Student: The target is spermidine synthase from Enterobacteriaceae.

Target sequence: MSNGWDVVMSNTPMEIRTCQDFIERATGRVLINGLGLGMVLHAILQKDDVTHVTVIEKEQDVINLVAASFATDLRVEIINADAMEYCPPAGVTYNACWHDIWTDFATANLAQMDKLESKYRDICDWQGSWGREECEQKLIEFQNLEAD

Starting minibinder: RKYIFRFFVANDEYDRVEYEALYDLISESTFNYLYEQMAKASGKSIEEIEEEIEEAIENGDGDYLDIEI

Structure prediction before any mutation:
Amino acid sequence: MSNGWDVVMSNTPMEIRTCQDFIERATGRVLINGLGLGMVLHAILQKDDVTHVTVIEKEQDVINLVAASFATDLRVEIINADAMEYCPPAGVTYNACWHDIWTDFATANLAQMDKLESKYRDICDWQGSWGREECEQKLIEFQNLEAD
Amino acid sequence: RKYIFRFFVANDEYDRVEYEALYDLISESTFNYLYEQMAKASGKSIEEIEEEIEEAIENGDGDYLDIEI
């Protein structure tokens, strides 16, 4: 496990399953915060009812490695920006938004999830954050240990 | 700063059953995409990657393959 020196991008079954709701809900115009390996992007692009996808990725090195695989899909726009800072254009709304800027299930991630979800709450039909359930479970477990 | 691609390699029946259930979620096309990314990141052919995964499974050497990029 990387303890903050390395950035680990992975496709473990647990990490794929945390994306299940988004993959099932994605339709129409989609925004994804975080490119990663490009797995979730590739998965939703297999759906004919996904018509546009905007991806916000902070790290140019990740874009350089991954974006070429999507260069010929006209539905895809990849923007080099910090998801926490990015402001969608006025008047744009989304059918689904997915927030995935994290590489672990740290409970501190929940605050960033809340900030992103607050940003998009009024301009998307559905949204979710990678690993929220797992982070919430860890928080509950931590609180139970402290109560003992 | 290093970026590590960690690719899951199922090496027991429980992991294999859970991994196969994901085919319906992300499709075979997306699994093929992941193999292409492994090959691209490592500089190996897809055939070499497949052989490494098969050897790791046969030898019980681990649940995943890490590739530094």

Tutor: Every structure and outcome here is inferred from computer predictions, not measured.

Student: What happens with isoleucine in place of the binder's Leu22?

Tutor: The mutant is about equal to the starting design as a predicted binder, so Leu22 stays. Either residue reaches from the binder's first helix to the target's Pro13 and Ile16, suggesting that this hydrophobic spot accepts both shapes.

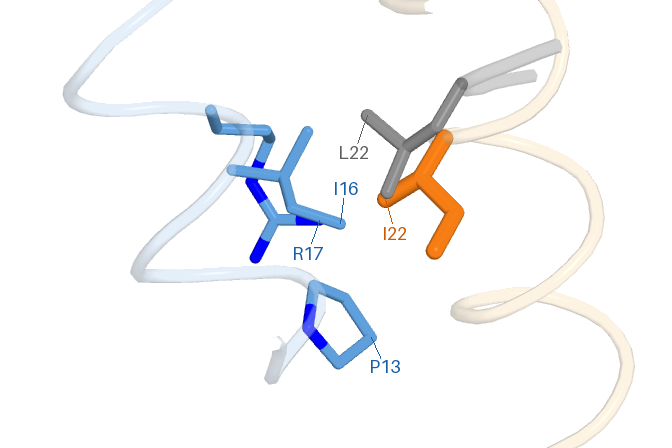
Isoleucine in place of Leu22 near the target's Pro13, Ile16 and Arg17, with the old side chain gray, the new one orange and target residues blue. Dashes in these pictures mark polar contacts in a single prediction; the description keeps to bonds found in a majority of the models.

Student: And alanine in place of Glu18, with histidine in place of Ser29?

Tutor: That gives a poorer predicted binder. Glu18, in the first helix, forms a salt bridge with the target's Arg17, whereas alanine only touches Pro13. Position 29 grazes the target's His42 and Gln46 either way. Losing the charge pair is a plausible cause, though the mutations are not separated.

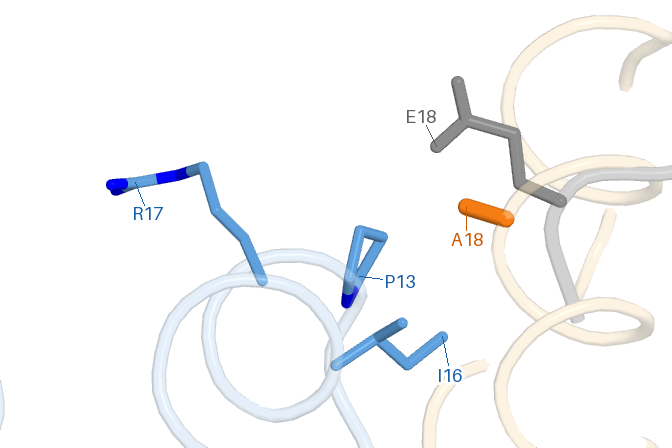
Alanine in place of Glu18, near the target's Pro13, Ile16 and Arg17.

Student: What about alanine in place of Lys2 and isoleucine in place of Phe8?

Tutor: This too is a poorer predicted binder. The backbone hydrogen bond from position 2 moves from the target's Val7 to Asp6, and the alanine meets Trp5. In the binder's first strand, Phe8 hydrogen-bonds to the target's Asn11 and lies against Thr12 and Pro13, but isoleucine keeps only Pro13. Either mutation could be responsible.

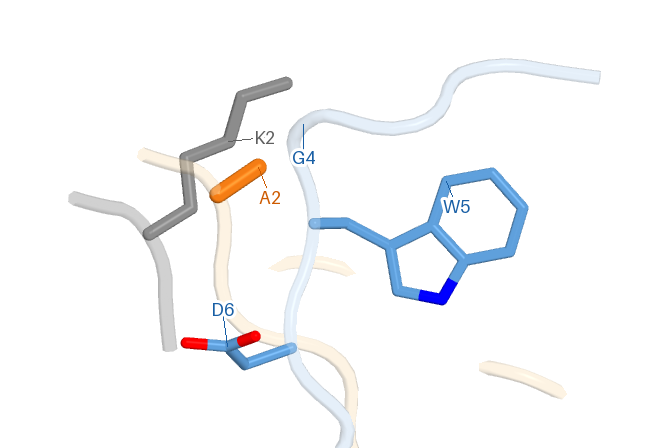
Alanine in place of Lys2, beside the target's Gly4, Trp5 and Asp6.

Student: Suppose we put phenylalanine in place of Arg6, arginine in place of Glu18 and lysine in place of Leu34.

Tutor: The result is a far poorer predicted binder, with no reliable placement on the target. Before, Arg6 made backbone hydrogen bonds with the target's Met9 and Asn11, Glu18 paired with its Arg17, and Leu34, in the second helix, touched its Met39. Facing arginine with arginine and putting charge on a hydrophobic patch could both hurt.

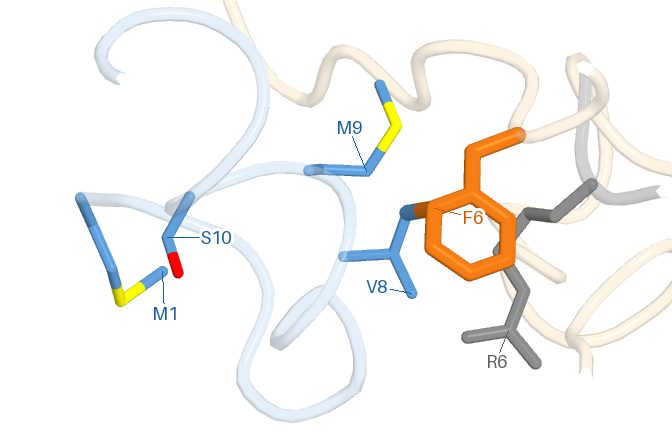
Phenylalanine in place of Arg6, with the target's Met1, Val8, Met9 and Ser10.

Student: How does isoleucine in place of Leu25 fare?

Tutor: It makes a better predicted binder and becomes the best design so far. This first-helix position keeps the target's Ile16 and Gln20 and trades Ile23 for Arg17. Isoleucine branches closer to the backbone, which may fit this face of the target helix more snugly.

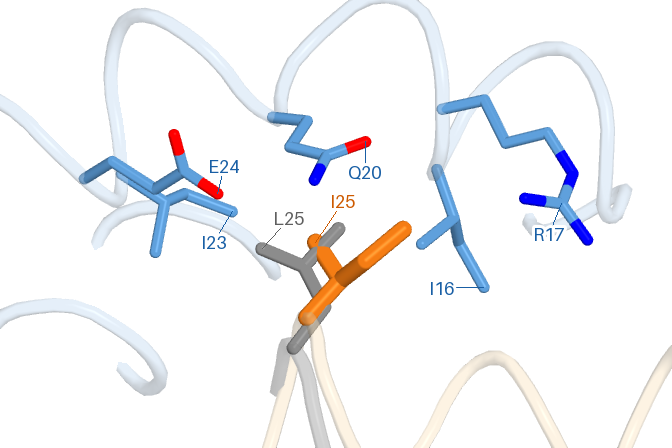
Isoleucine in place of Leu25, facing the target's Ile16, Arg17, Gln20, Ile23 and Glu24.

Student: And phenylalanine in place of Arg6 on its own?

Tutor: The mutant is a poorer predicted binder than the best design so far. The ring touches the target's Val7 and Ser10, but of the backbone hydrogen bonds to Met9 and Asn11, only the latter survives. Neighboring contacts shift too, so the ring may disturb how the binder's strand pairs with the target.

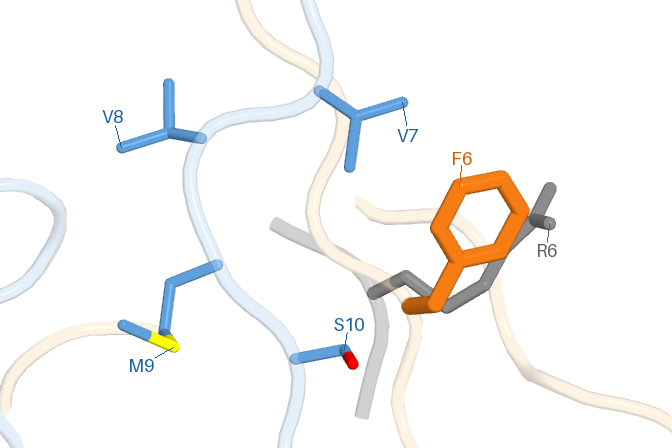
Phenylalanine in place of Arg6, alongside the target's Val7 through Ser10.

Student: What about leucine in place of Arg1, glutamate in place of Ile25 and glutamine in place of Ile69?

Tutor: Together they yield a far poorer predicted binder, whose position on the target is uncertain. Arg1 had a salt bridge with the target's Glu59, Ile25 rested against its Ile16, Arg17 and Gln20, and Ile69 met its Leu65. Removing a charge pair and making hydrophobic contacts polar may all contribute.

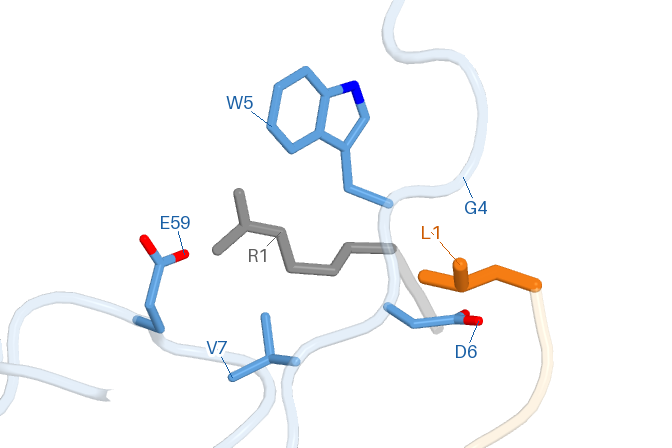
Leucine in place of Arg1, laid onto the earlier pose, with the target's Gly4 through Val7 and Glu59.

Student: What does phenylalanine in place of Ile26 do?

Tutor: It makes a poorer predicted binder. Ile26 reaches from the first helix to the target's Ile16, Met39 and Ala43, and the ring adds Ile23 and Val40. Touching more is not necessarily fitting better, and this hydrophobic pocket may be too tight for a ring.

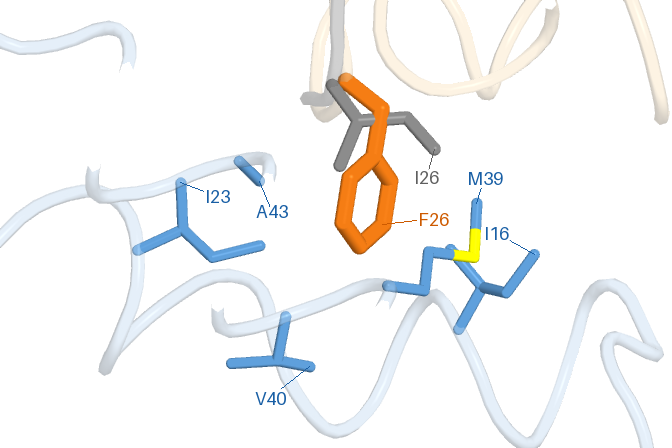
Phenylalanine in place of Ile26, among the target's Ile16, Ile23, Met39, Val40 and Ala43.

Student: And tyrosine in place of Thr30?

Tutor: Again we get a poorer predicted binder. Thr30, in the second helix, hydrogen-bonds to the target's His42 and touches Ala43. Tyrosine loses both interactions and spreads across the target's Leu37, Gly38, Met39 and His42, while the binder's Arg6 loses its backbone bond to Asn11. A small polar residue seems to suit this spot.

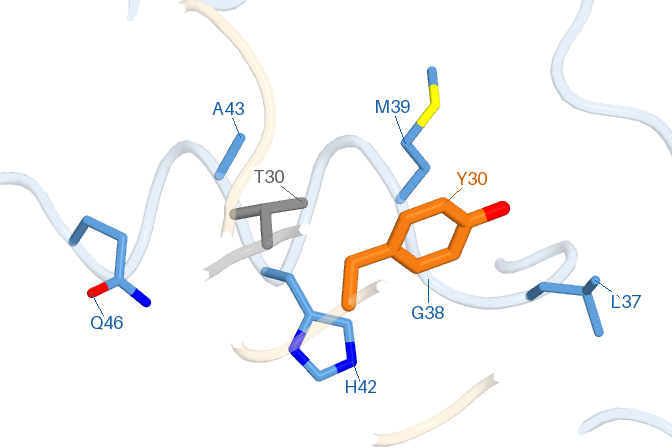
Tyrosine in place of Thr30, near the target's Leu37, Gly38, Met39, His42, Ala43 and Gln46.

Student: How about histidine in place of Lys2 and lysine in place of Glu68?

Tutor: This pair is a better predicted binder, and both mutations are carried forward. His2 lies against the target's Gly4 and Trp5, its backbone bonding to Asp6 instead of Val7. Glu68, in the second strand, had no lasting contact, while Lys68 also meets Trp5. Covering that large ring may help, but neither mutation can be credited alone. The backbone switch is not sufficient, since the Ala2 mutant showed it too.

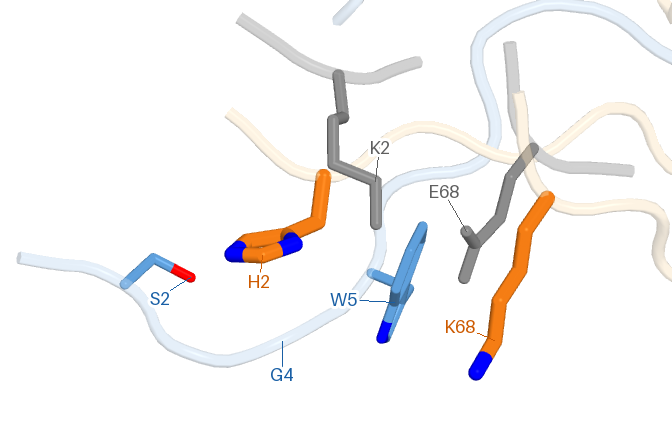
Histidine in place of Lys2 and lysine in place of Glu68, with the old binder laid onto the new pose, near the target's Ser2, Gly4 and Trp5.

Student: What happens with alanine in place of Leu22?

Tutor: A poorer predicted binder results. Alanine still touches the target's Pro13 and Ile16, but the binder's Ile26 slips from Met39 to Ala43. Since isoleucine was tolerated, position 22 probably needs more hydrophobic bulk than a methyl group offers.

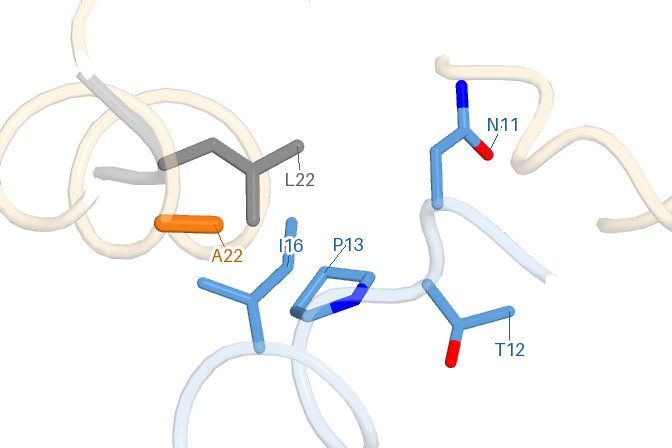
Alanine in place of Leu22, near the target's Asn11, Thr12, Pro13 and Ile16.

Student: And tyrosine in place of Phe8, leucine in place of Ile26 and isoleucine in place of the binder's Leu65?

Tutor: Conservative as they look, they make a poorer predicted binder. Position 8 keeps the target's Asn11, Thr12 and Pro13, position 26 keeps Ile16 and Met39, and position 65 has no stable contact either way. Some other contacts rearrange, but nothing clearly explains the drop.

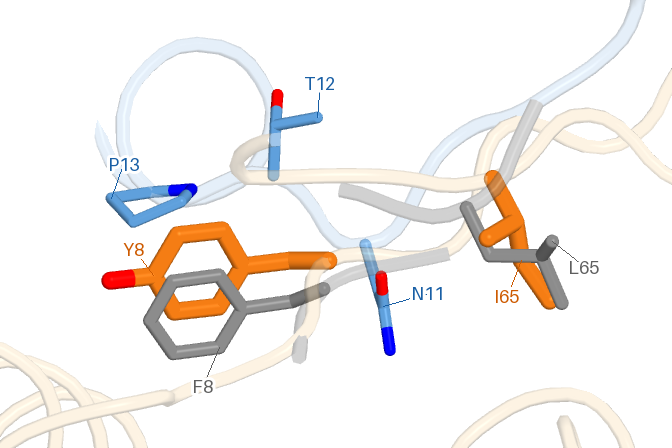
Tyrosine in place of Phe8 and isoleucine in place of Leu65, with the target's Asn11, Thr12 and Pro13.

Student: What about alanine in place of Ile4, glutamine in place of Tyr23 and leucine in place of Ile69?

Tutor: This mutant is a better predicted binder and becomes the best design so far. In the first strand, Ala4 gives up the target's Val7 but keeps Trp5 and the backbone bonds to Asp6 and Val8. Position 23 stays off the target, and position 69 only brushes Val8, as before. Elsewhere, the binder's Glu18, Leu22 and Tyr33 gain the target's Pro13, Thr12 and Leu37, respectively. The binder may settle more closely, though which mutation allows that is unclear.

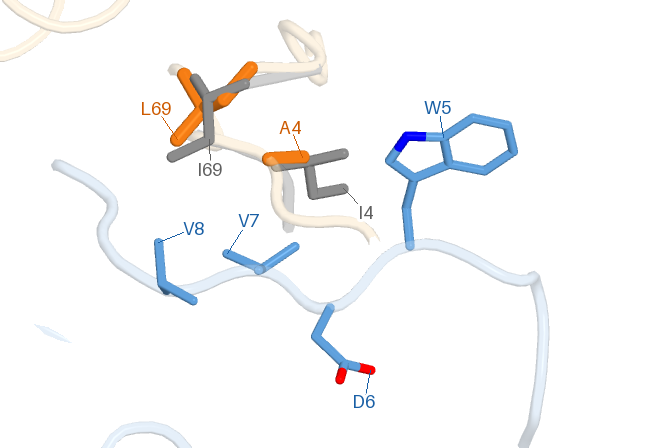
Alanine in place of Ile4 and leucine in place of Ile69, beside the target's Trp5 through Val8.

Student: And leucine in place of the binder's Gln37?

Tutor: That is a far poorer predicted binder. This second-helix position keeps the target's Leu37 and adds its Leu65, while the binder's Tyr3, Phe5 and Phe8 lose Asp6, Val8 and Thr12, respectively. The new contact may come at the strand's expense, but these shifts hardly explain so large a drop.

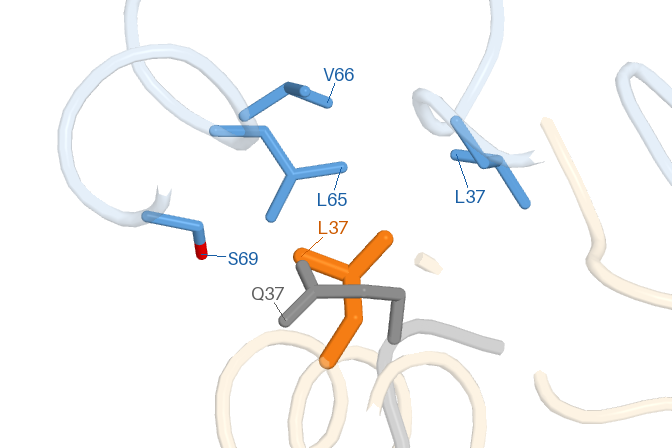
Leucine in place of Gln37, near the target's Leu37, Leu65, Val66 and Ser69.

Student: What comes of threonine in place of Asp12, isoleucine in place of Leu34 and isoleucine in place of the binder's Leu65?

Tutor: The combination is also a far poorer predicted binder. Leu34 spans the target's Met9, Asn11, Leu37 and Met39, whereas isoleucine reaches only Met39. That makes it the likeliest cause, although binder positions 12 and 65, which stay off the target, could affect the fold.

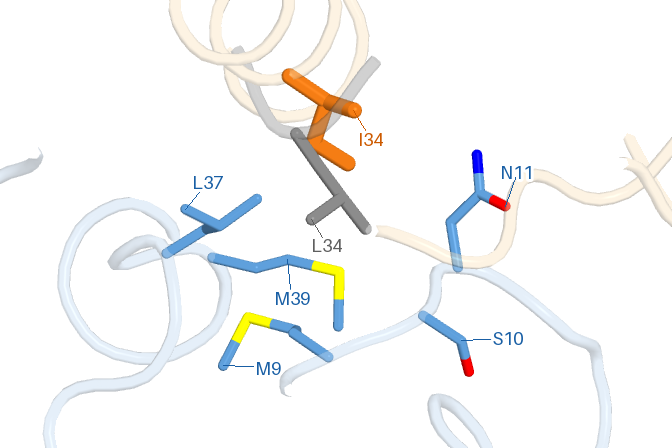
Isoleucine in place of Leu34, with the target's Met9, Ser10, Asn11, Leu37 and Met39.

Student: How about threonine in place of Ala4, arginine in place of Glu18 and glutamine in place of Ala41?

Tutor: They produce a far poorer predicted binder. Thr4 loses the target's Trp5, and its backbone bonds slide from Asp6 and Val8 to Val7 and Met9. Arg18 puts a positive charge beside the target's Arg17, where a salt bridge was. Gln41, in the second helix, gains a hydrogen bond to the backbone of the target's Leu65, which apparently cannot offset the shifted strand and likely repulsion.

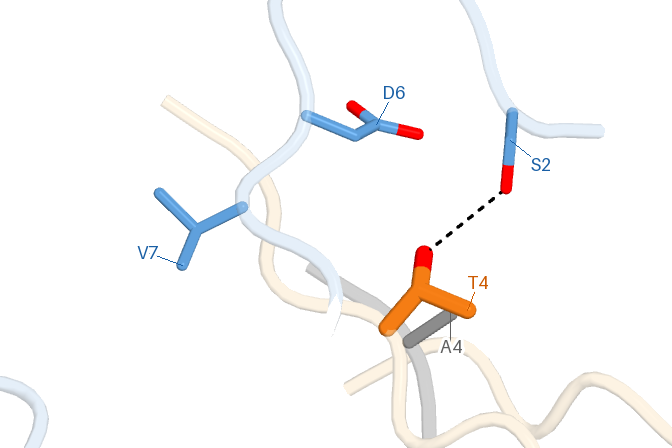
Threonine in place of Ala4, with the old binder laid onto the new pose, near the target's Ser2, Asp6 and Val7.

Student: And aspartate in place of Phe5?

Tutor: This single mutation makes a far poorer predicted binder. Phe5 extends from the first strand onto the target's Val8, Met9 and Leu37, while aspartate finds no steady partner. The binder moves, its Arg1 and His2 losing the target's Asp6 and its Arg6 pairing with Asp100. The ring probably anchors the strand on a hydrophobic surface unsuited to charge.

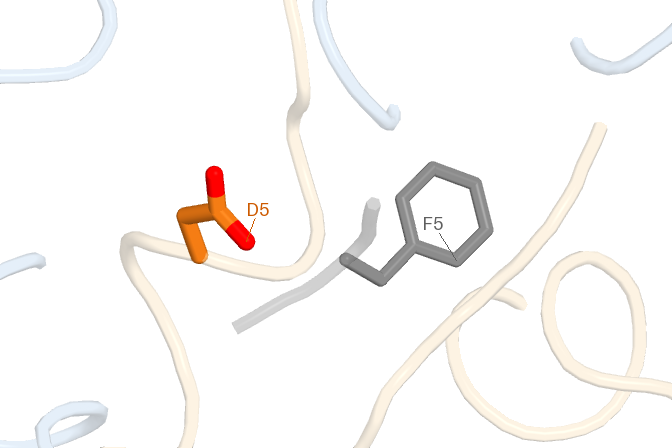
Aspartate in place of Phe5, with the old binder laid onto the new pose and no target residue close enough to draw.

Student: Which design is best overall?

Tutor: The one that adds His2, Ala4, Gln23, Ile25, Lys68 and Leu69 to the start. It is a far better predicted binder than the starting design, with a confidently modelled interface.

Final sequence: RHYAFRFFVANDEYDRVEYEALQDIISESTFNYLYEQMAKASGKSIEEIEEEIEEAIENGDGDYLDIKL

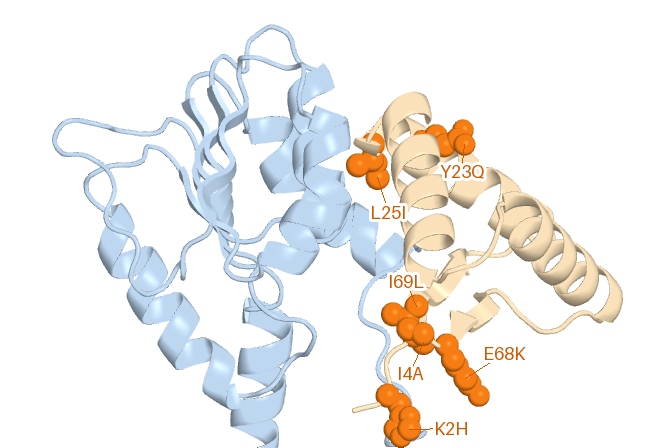
The final complex, with the target pale blue, the binder pale orange and the side chains that differ from the start as orange spheres.

Student: So what does this target want from a binder?

Tutor: The predictions favor a strand whose backbone pairs with the target's loop from Asp6 to Asn11, with aromatic Phe5 and Phe8 and with Arg6 retained. The binder's His2, small Ala4 and Lys68 gather around the target's Trp5, though each arrived alongside other mutations.

In the first helix, they favor an acidic residue at 18 opposite the target's Arg17, leucine or isoleucine at 22, and isoleucine at 25 and 26 against the target's Ile16. In the second helix, they favor small, polar Thr30 by the target's His42, Leu34 reaching toward its Met9 and Met39, and Gln37 beside its Leu37. The binder's Tyr33 also holds the target's Leu37 backbone, but was never varied.

They disfavor charge at binder position 5, aromatic rings at 6, 26 or 30, alanine at 22 and leucine at 37. Arginine at 18 and charge at 25 or 34 look risky too, although these appear only in combinations.